# Side chains at the interface of a Natterin-4 minibinder

The target was Natterin-4 from the beetle Zophobas morio, possibly a single domain of the protein. Its binding site consisted mostly of strands, together with helix and loop residues.

Target sequence: MAHHSSFDWVNSCVTDGKVPPMAIQMGVDAQGHANFIGRAHFNGELAPVHVVPAKRAAYVANYGKEHRVDSYQVLCATNLHWVPSHGGHVPPGAVQAGHNKDGAPLYVGRAFHAGSWIIGKIHPKFGVCLIPAHGKEVTVSNYEALVSNS

Starting minibinder, 81 residues: GMTPDQFIDAYYDMLPVMARLYNAASRITAEVARRGGSTAELATALTRLALRSARREIREELRRRGLSERDIQDFLRHLLD

In silico complex, binder last:
Amino acid sequence: MAHHSSFDWVNSCVTDGKVPPMAIQMGVDAQGHANFIGRAHFNGELAPVHVVPAKRAAYVANYGKEHRVDSYQVLCATNLHWVPSHGGHVPPGAVQAGHNKDGAPLYVGRAFHAGSWIIGKIHPKFGVCLIPAHGKEVTVSNYEALVSNS
Amino acid sequence: GMTPDQFIDAYYDMLPVMARLYNAASRITAEVARRGGSTAELATALTRLALRSARREIREELRRRGLSERDIQDFLRHLLD
Repeated sequence: MAHHSSFDWVNSCVTDGKVPPMAIQMGVDAQGHANFIGRAHFNGELAPVHVVPAKRAAYVANYGKEHRVDSYQVLCATNLHWVPSHGGHVPPGAVQAGHNKDGAPLYVGRAFHAGSWIIGKIHPKFGVCLIPAHGKEVTVSNYEALVSNS
Repeated sequence: GMTPDQFIDAYYDMLPVMARLYNAASRITAEVARRGGSTAELATALTRLALRSARREIREELRRRGLSERDIQDFLRHLLD
């Protein structure tokens, strides 16, 4: 049987310091904390969220700033992989987290920044990936897209 | 002045300019990491410096798009502060 990806977005929040058992660990940050892939409604968007259970914190980039969010969905999945991408492009099978205020799609991405892989939103309409870092929404042109096998 | 939605539109219109500036900072940070240097504080400082060094370019582009000097200053304050 061909290996097919499956994934589900599972409700979670920062108060537990936990993630669902099948949550995909995206990596570790510069301090060694495991981080995970989320999404949340924020300011009219449904956007990727960088989740760090050990800090009881999750972060979303929006309108030039990094924001904390307390409630989000965590990605639980199998057979996903990361594909280097640039310029707002996404490969076939890219995982869509949601959309911006105007309905344009937002995809799950990650970028290496300041010693850490950070989850952000790939925004094809504007040709960038946007990550929450240092209190800011940081714009990057080179990132990895999360891709499913369908 | 500009409405909140107009500021949001201007911000997204400026993303290609900002991406160019962040890419320059990212290249420098990556080179330091390649040489075994610490990058966390450097990346933060270079990101802020890149935005500040681009102030003139961002201002000129916003003027070209018809924003008033007051709205440009408010936009830059949002972006840089």

The site included the target's aromatic Tyr63 and Phe126, its positively charged Lys65 and Lys136, and a largely polar stretch from Glu137 to Asn142. All structures and binding outcomes here were predicted computationally, and none was measured. Each candidate was compared with the parent sequence, meaning the best design up to that point.

## The binder's second and third helices

The pair L51Y and L79M, when compared with the starting sequence, produced tighter predicted binding. Position 51 in helix 2 had no steady target contact before or after, while position 79 in helix 3 lost its backbone hydrogen bond to target Lys136. The pose shifted: binder Met18 gained packing against target Thr139, and binder Tyr11, Ala19 and Tyr22 each lost some packing. These contacts did not explain the gain or single out either mutation. Both were carried forward.

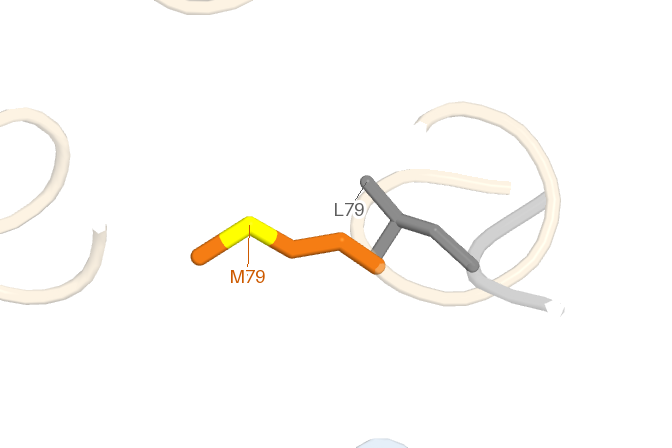
L79M is shown with the old side chain gray and the new one orange; target residues, blue in the close-ups, are here too distant to be drawn. Throughout, dashed lines are the polar contacts of just the one model drawn; the description keeps to bonds found in a majority of the models.

E41A with Q73E likely made the modelled binder neither tighter nor looser than the parent sequence. Neither position, in helices 2 and 3 respectively, held a steady target contact, which probably explained why moving a negative charge mattered so little. Neither mutation was kept.

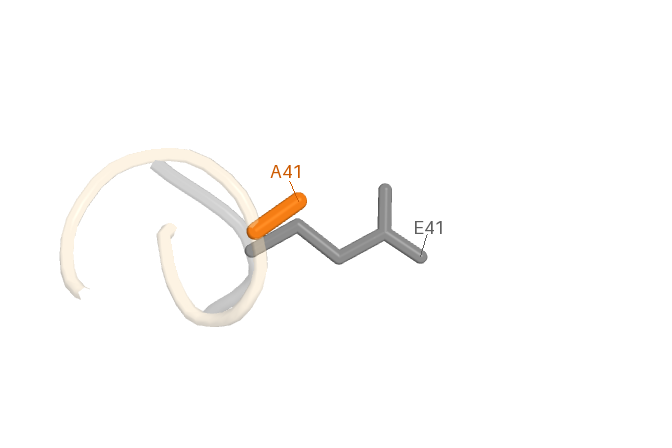
E41A is shown with the old binder laid onto the new pose and no target residue close enough to draw.

## The target's Thr139 strand and its lysines

Let's talk about Y22L, in helix 1. It greatly helped predicted binding and joined the parent sequence. Leu22 kept the backbone hydrogen bond that Tyr22 had made to target Ser141 and added packing against Thr139, which binder Met18 ceased to contact. The smaller aliphatic side chain may have fitted this strand better than a bulky ring.

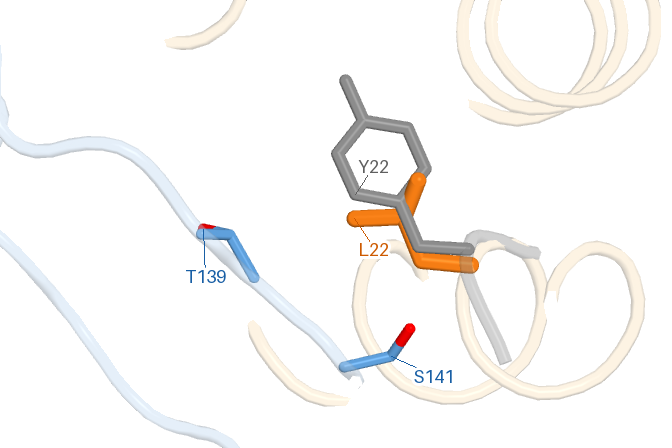
Y22L is shown with target Thr139 and Ser141.

H78E in helix 3, when compared with the parent sequence, produced looser predicted binding and was dropped. His78 had hydrogen-bonded to the backbone of target Tyr63 and rested against Tyr63 and Lys65. Glu78 instead formed salt bridges with target Lys65 and Lys136 and a backbone hydrogen bond to Lys136, while binder Tyr11 and Leu22 lost hydrogen bonds to the target. Pairing charges, which costs both partners some hydration, apparently did not repay the loss of histidine's fit.

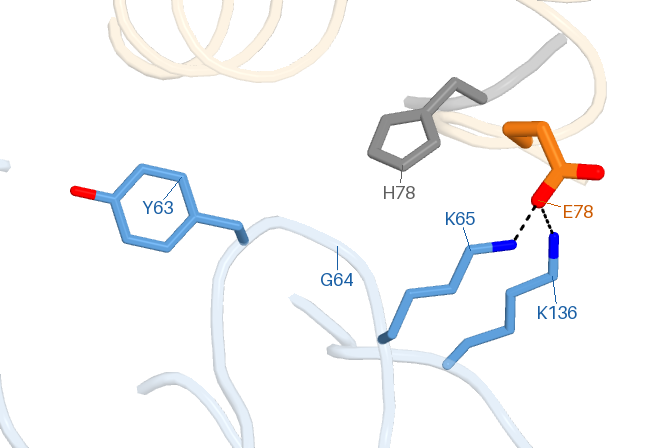
H78E is shown with target Tyr63, Gly64, Lys65 and Lys136.

## Around the target's Tyr63 and Phe126

F7N likely left the binder neither tighter nor looser than its parent, according to the prediction. Phe7, early in helix 1, only grazed target Tyr63, and Asn7 did the same, so the ring seemed to contribute little in this pose. The parent kept Phe7.

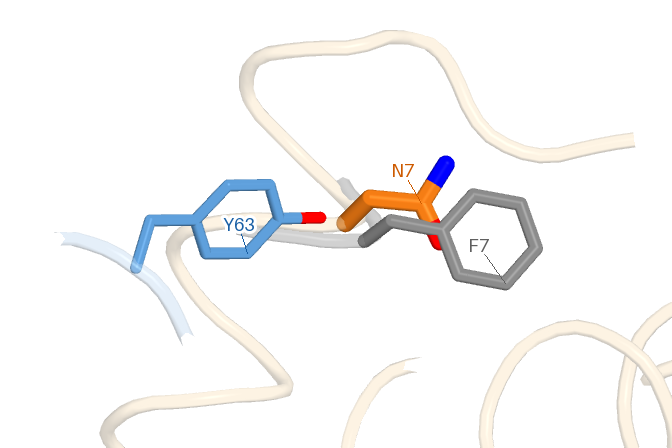
F7N is shown beside target Tyr63.

Consider A19S with H78I. Together they badly hurt predicted binding and were discarded. In helix 1, Ala19 had only brushed the target, whereas Ser19 hydrogen-bonded to the backbone of target Phe126 and Gly127. Binder Tyr12 also gained a hydrogen bond to target Glu45. Ile78, however, lost histidine's hydrogen bond and packing and scarcely reached target Gly64 and Lys136. Given H78E, losing histidine was a plausible cause, although neither mutation was tested alone.

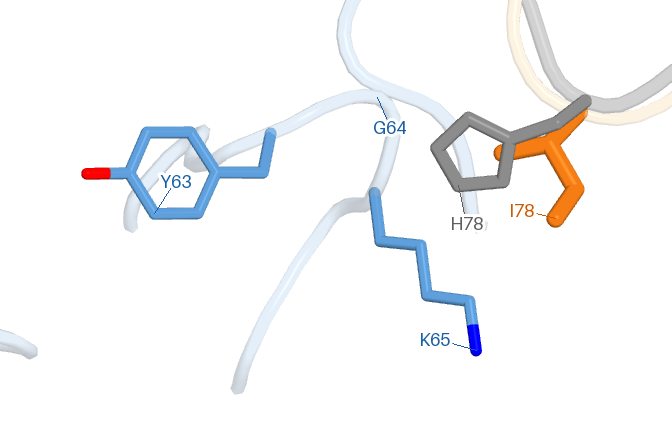
H78I is shown with target Tyr63, Gly64 and Lys65.

R27G, when compared with the parent sequence, produced equivalent computed binding and was not kept. Neither residue made steady contact with the target. Glycine often destabilizes helices, but this position in helix 1 appeared to tolerate it.

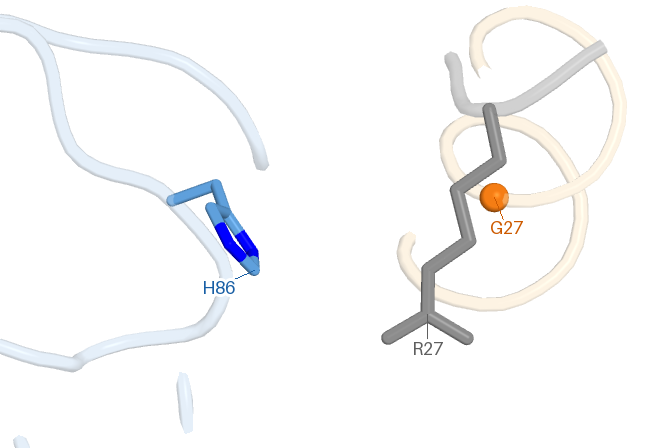
R27G is shown near target His86.

Y12E with S26D, both in helix 1, likely made a tighter binder than the parent, as modelled. Tyr12 had hydrogen-bonded to the backbone of target Tyr63 and leaned on Phe126. Glu12 packed against both rings, hydrogen-bonded to Tyr63 and formed a salt bridge with target Lys101, despite the like charge of Asp102 nearby. Asp26 kept serine's hydrogen bond to target Asn142 and added one to Ser141. These polar gains may have outweighed the loss of binder Leu22's bond to Ser141 and binder His78's packing against Tyr63. Both mutations were carried forward.

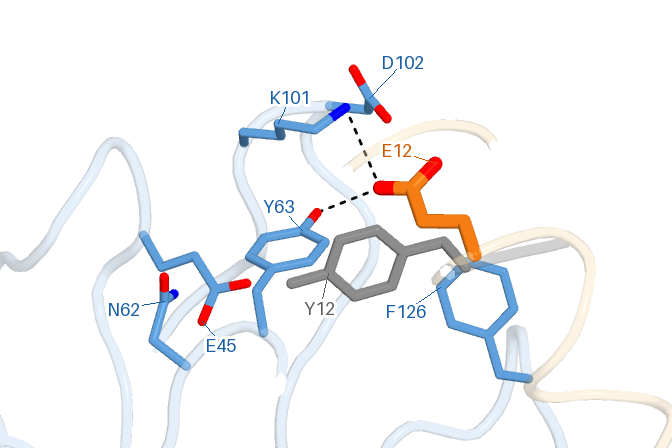
Y12E is shown with target Glu45, Asn62, Tyr63, Lys101, Asp102 and Phe126.

Let's talk about I8E, also in helix 1. It did not appreciably change predicted binding, so Ile8 stayed. Glu8 preserved the packing against target Tyr63, hydrogen-bonded to Asn43 and formed a salt bridge with Lys101. Binder Glu12 lost its own bridge to that lysine, so the new glutamate seemed mainly to take over an existing interaction.

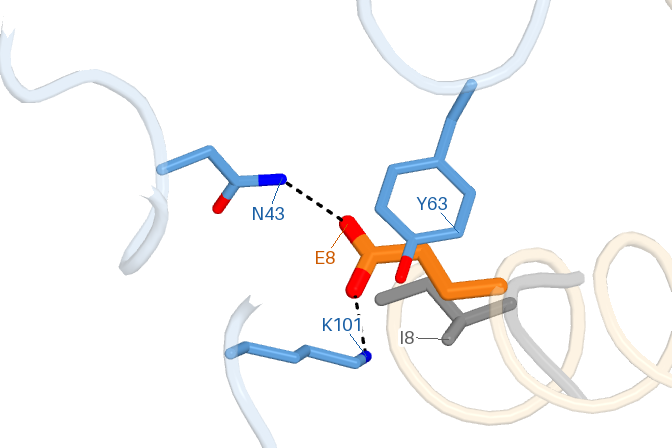
I8E is shown with target Asn43, Tyr63 and Lys101.

F7N with I8M, when compared with the parent sequence, produced far looser predicted binding and was rejected. In the parent, Ile8 lay against target Tyr63 and Phe7 skimmed it. The candidate could not be placed reliably on the target, so its contacts were unknown. Because F7N alone had been tolerated in an earlier parent, suspicion fell on methionine or on the combination.

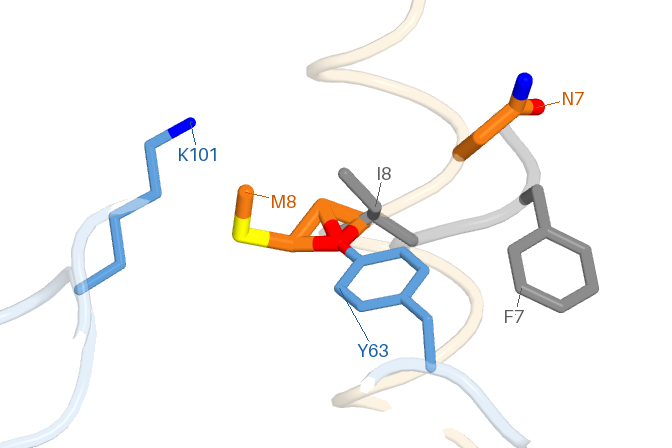
I8M and F7N are shown with target Tyr63 and Lys101.

## Around the target's Ser141 and Asn142

F7Q with D26E likely made a much looser binder than the parent, by the computed comparison, and neither mutation was kept. Asp26 had hydrogen-bonded to target Ser141 and Asn142, while Phe7 touched Tyr63 only lightly. The longer glutamate might have fitted poorly beside those polar residues, but with no trustworthy pose and two simultaneous mutations, this remained conjecture.

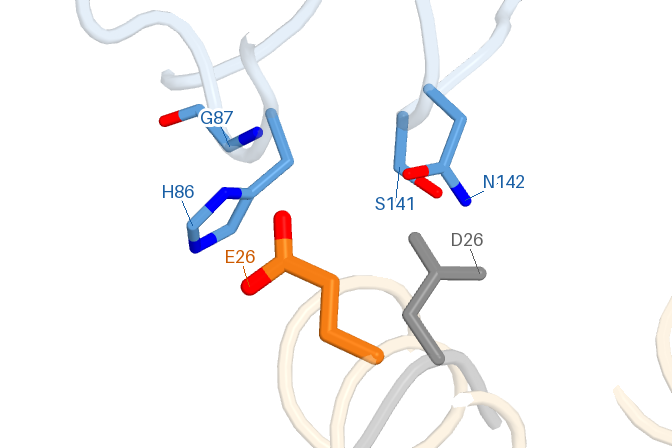
D26E is shown with target His86, Gly87, Ser141 and Asn142, with the candidate laid onto the earlier design's pose.

Consider D26S with R77Y. The pair left predicted binding about the same, and the parent stood. Ser26 hydrogen-bonded to target Ser141 and Asn142 just as aspartate had, suggesting that a short polar side chain could serve without a charge. In helix 3, Tyr77 packed against target Lys136 in place of Arg77's backbone hydrogen bond to it, and binder Pro16 lost its packing against target Phe126. Opposing effects could also have cancelled.

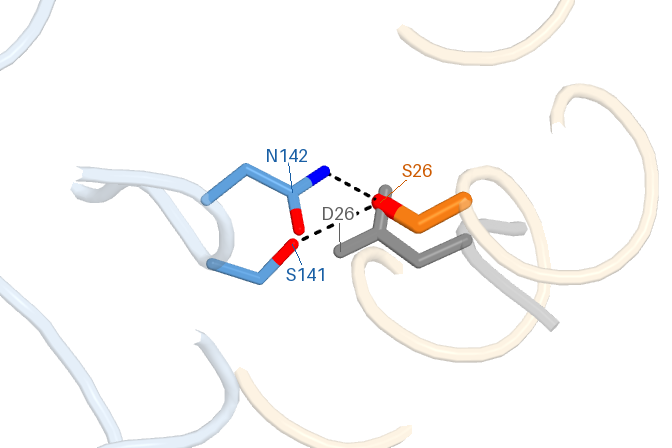
D26S is shown with target Ser141 and Asn142.

N23G in helix 1, when compared with the parent sequence, produced much looser predicted binding and was dropped. Asn23 had made only glancing contact with target Gly87, Gly127 and Ser141. Gly23 made no steady contact, the pose shifted, and binder Glu12 lost its salt bridge with target Lys101. Unlike position 27, this position lay between the contacting residues Leu22 and Asp26, where a flexible glycine may have unsettled the seating of the helix.

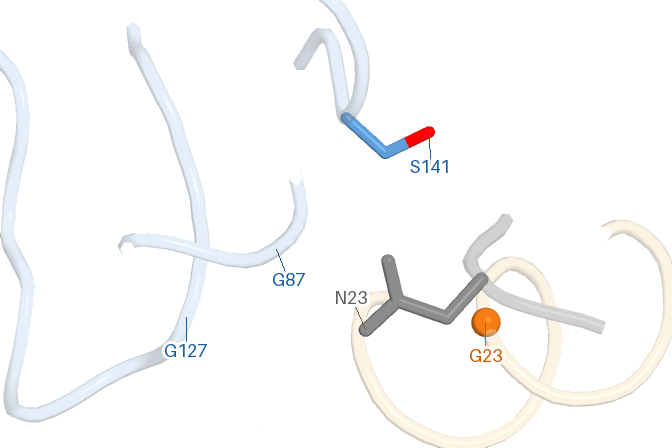
N23G is shown with target Gly87, Gly127 and Ser141.

## The binder's helices and connecting loops

V17I with L67Y likely made the binder neither tighter nor looser in the prediction, and neither was retained. Position 17 in helix 1 and position 67 in a loop had no lasting target contact before or after, so the added bulk apparently gave the interface nothing.

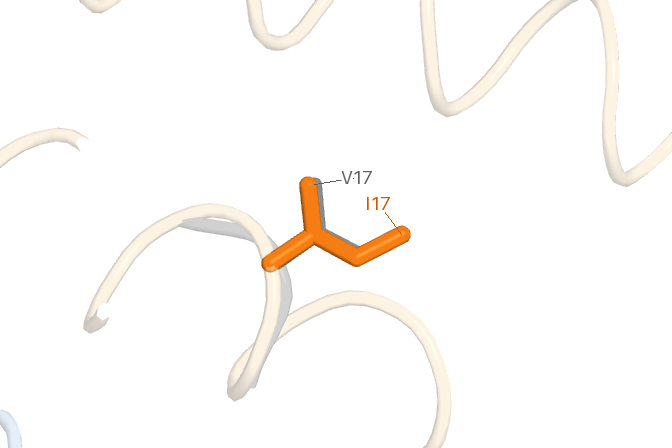
V17I is shown with no target residue close enough to draw.

Let's talk about P16F, T39V and Y51R. Together they helped predicted binding, and all were carried forward. Phe16 packed against target Phe126, as proline had. Loop position 39 remained without steady contact, and Arg51 kept the hydrogen bond that Tyr51 had by then formed to the backbone of target Thr139. Binder Met79 gained packing against target Tyr63, while binder Tyr11 lost its contacts with Gly64 and binder Glu12 its hydrogen bond to Tyr63. Replacing proline may have steadied helix 1 and given Phe126 an aromatic partner, but no mutation was isolated.

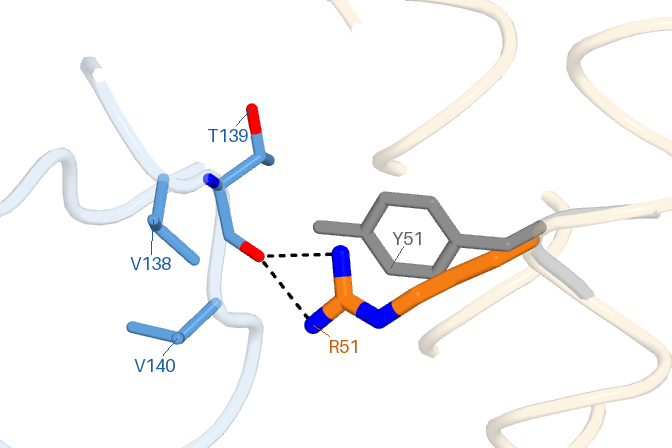
Y51R is shown with target Val138, Thr139 and Val140.

E12W, H78Y and L80E, when compared with the parent sequence, produced far looser predicted binding and were discarded. In the parent, Glu12 rested against target Phe126, His78 engaged the target's Tyr63 backbone and Lys65, and Leu80 in helix 3 just reached target Lys136. No dependable pose emerged for the candidate. The result agreed with the earlier replacements of His78, although either other mutation could have contributed.

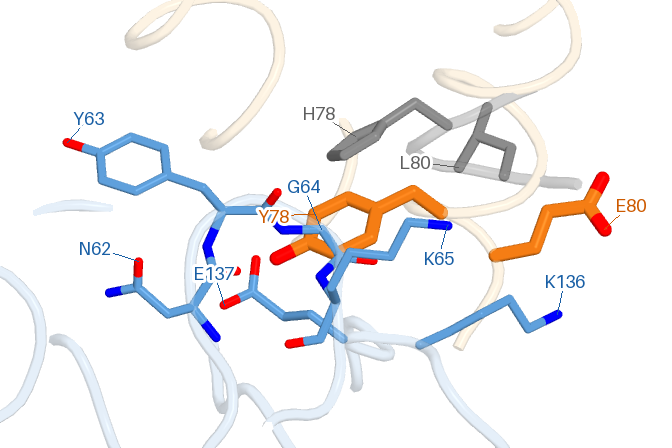
H78Y and L80E are shown with target Asn62, Tyr63, Gly64, Lys65, Lys136 and Glu137, with the candidate laid onto the earlier design's pose.

## The whole interface

The best design carried Y12E, P16F, Y22L, S26D, T39V, L51R and L79M. It ranked far above the start in predicted binding, and its interface was modelled with confidence.

Final sequence: GMTPDQFIDAYEDMLFVMARLLNAADRITAEVARRGGSVAELATALTRLARRSARREIREELRRRGLSERDIQDFLRHMLD

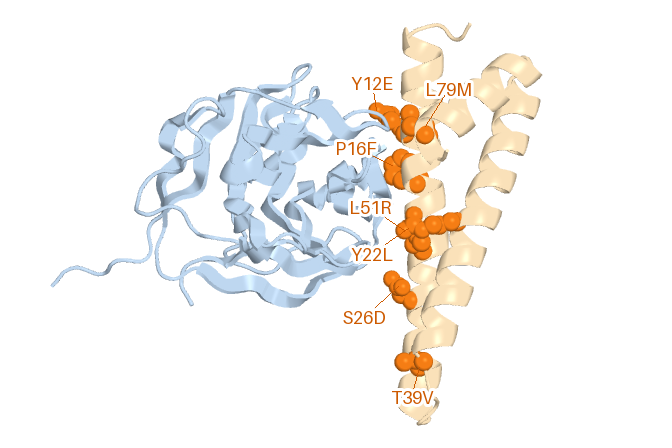
The final complex is shown with the target pale blue, the binder pale orange and the side chains that differ from the start as orange spheres.

The predictions favored a binder whose first helix carried most of the interface. Binder Phe7 and Tyr11 set aromatic rings against target Tyr63, with Tyr11 also hydrogen-bonding to Glu137, while binder Glu12, Leu15 and Phe16 covered target Phe126. Against target Thr139, the favored design placed nonpolar Met18 and Leu22, and leucine was strongly preferred to tyrosine at position 22. A short polar residue at binder position 26, aspartate or serine, suited target Ser141 and Asn142. From the other helices, Arg51 hydrogen-bonded to the target's Thr139 backbone, Met79 packed against its Tyr63 loop, and His78 combined a hydrogen bond to that loop with packing against Lys65.

The predictions disfavored glycine at binder position 23, every candidate that replaced His78, and polar replacements of Phe7 combined with I8M or D26E. New salt bridges brought no predicted gain when they displaced existing interactions, so each new contact had to be weighed against those it cost.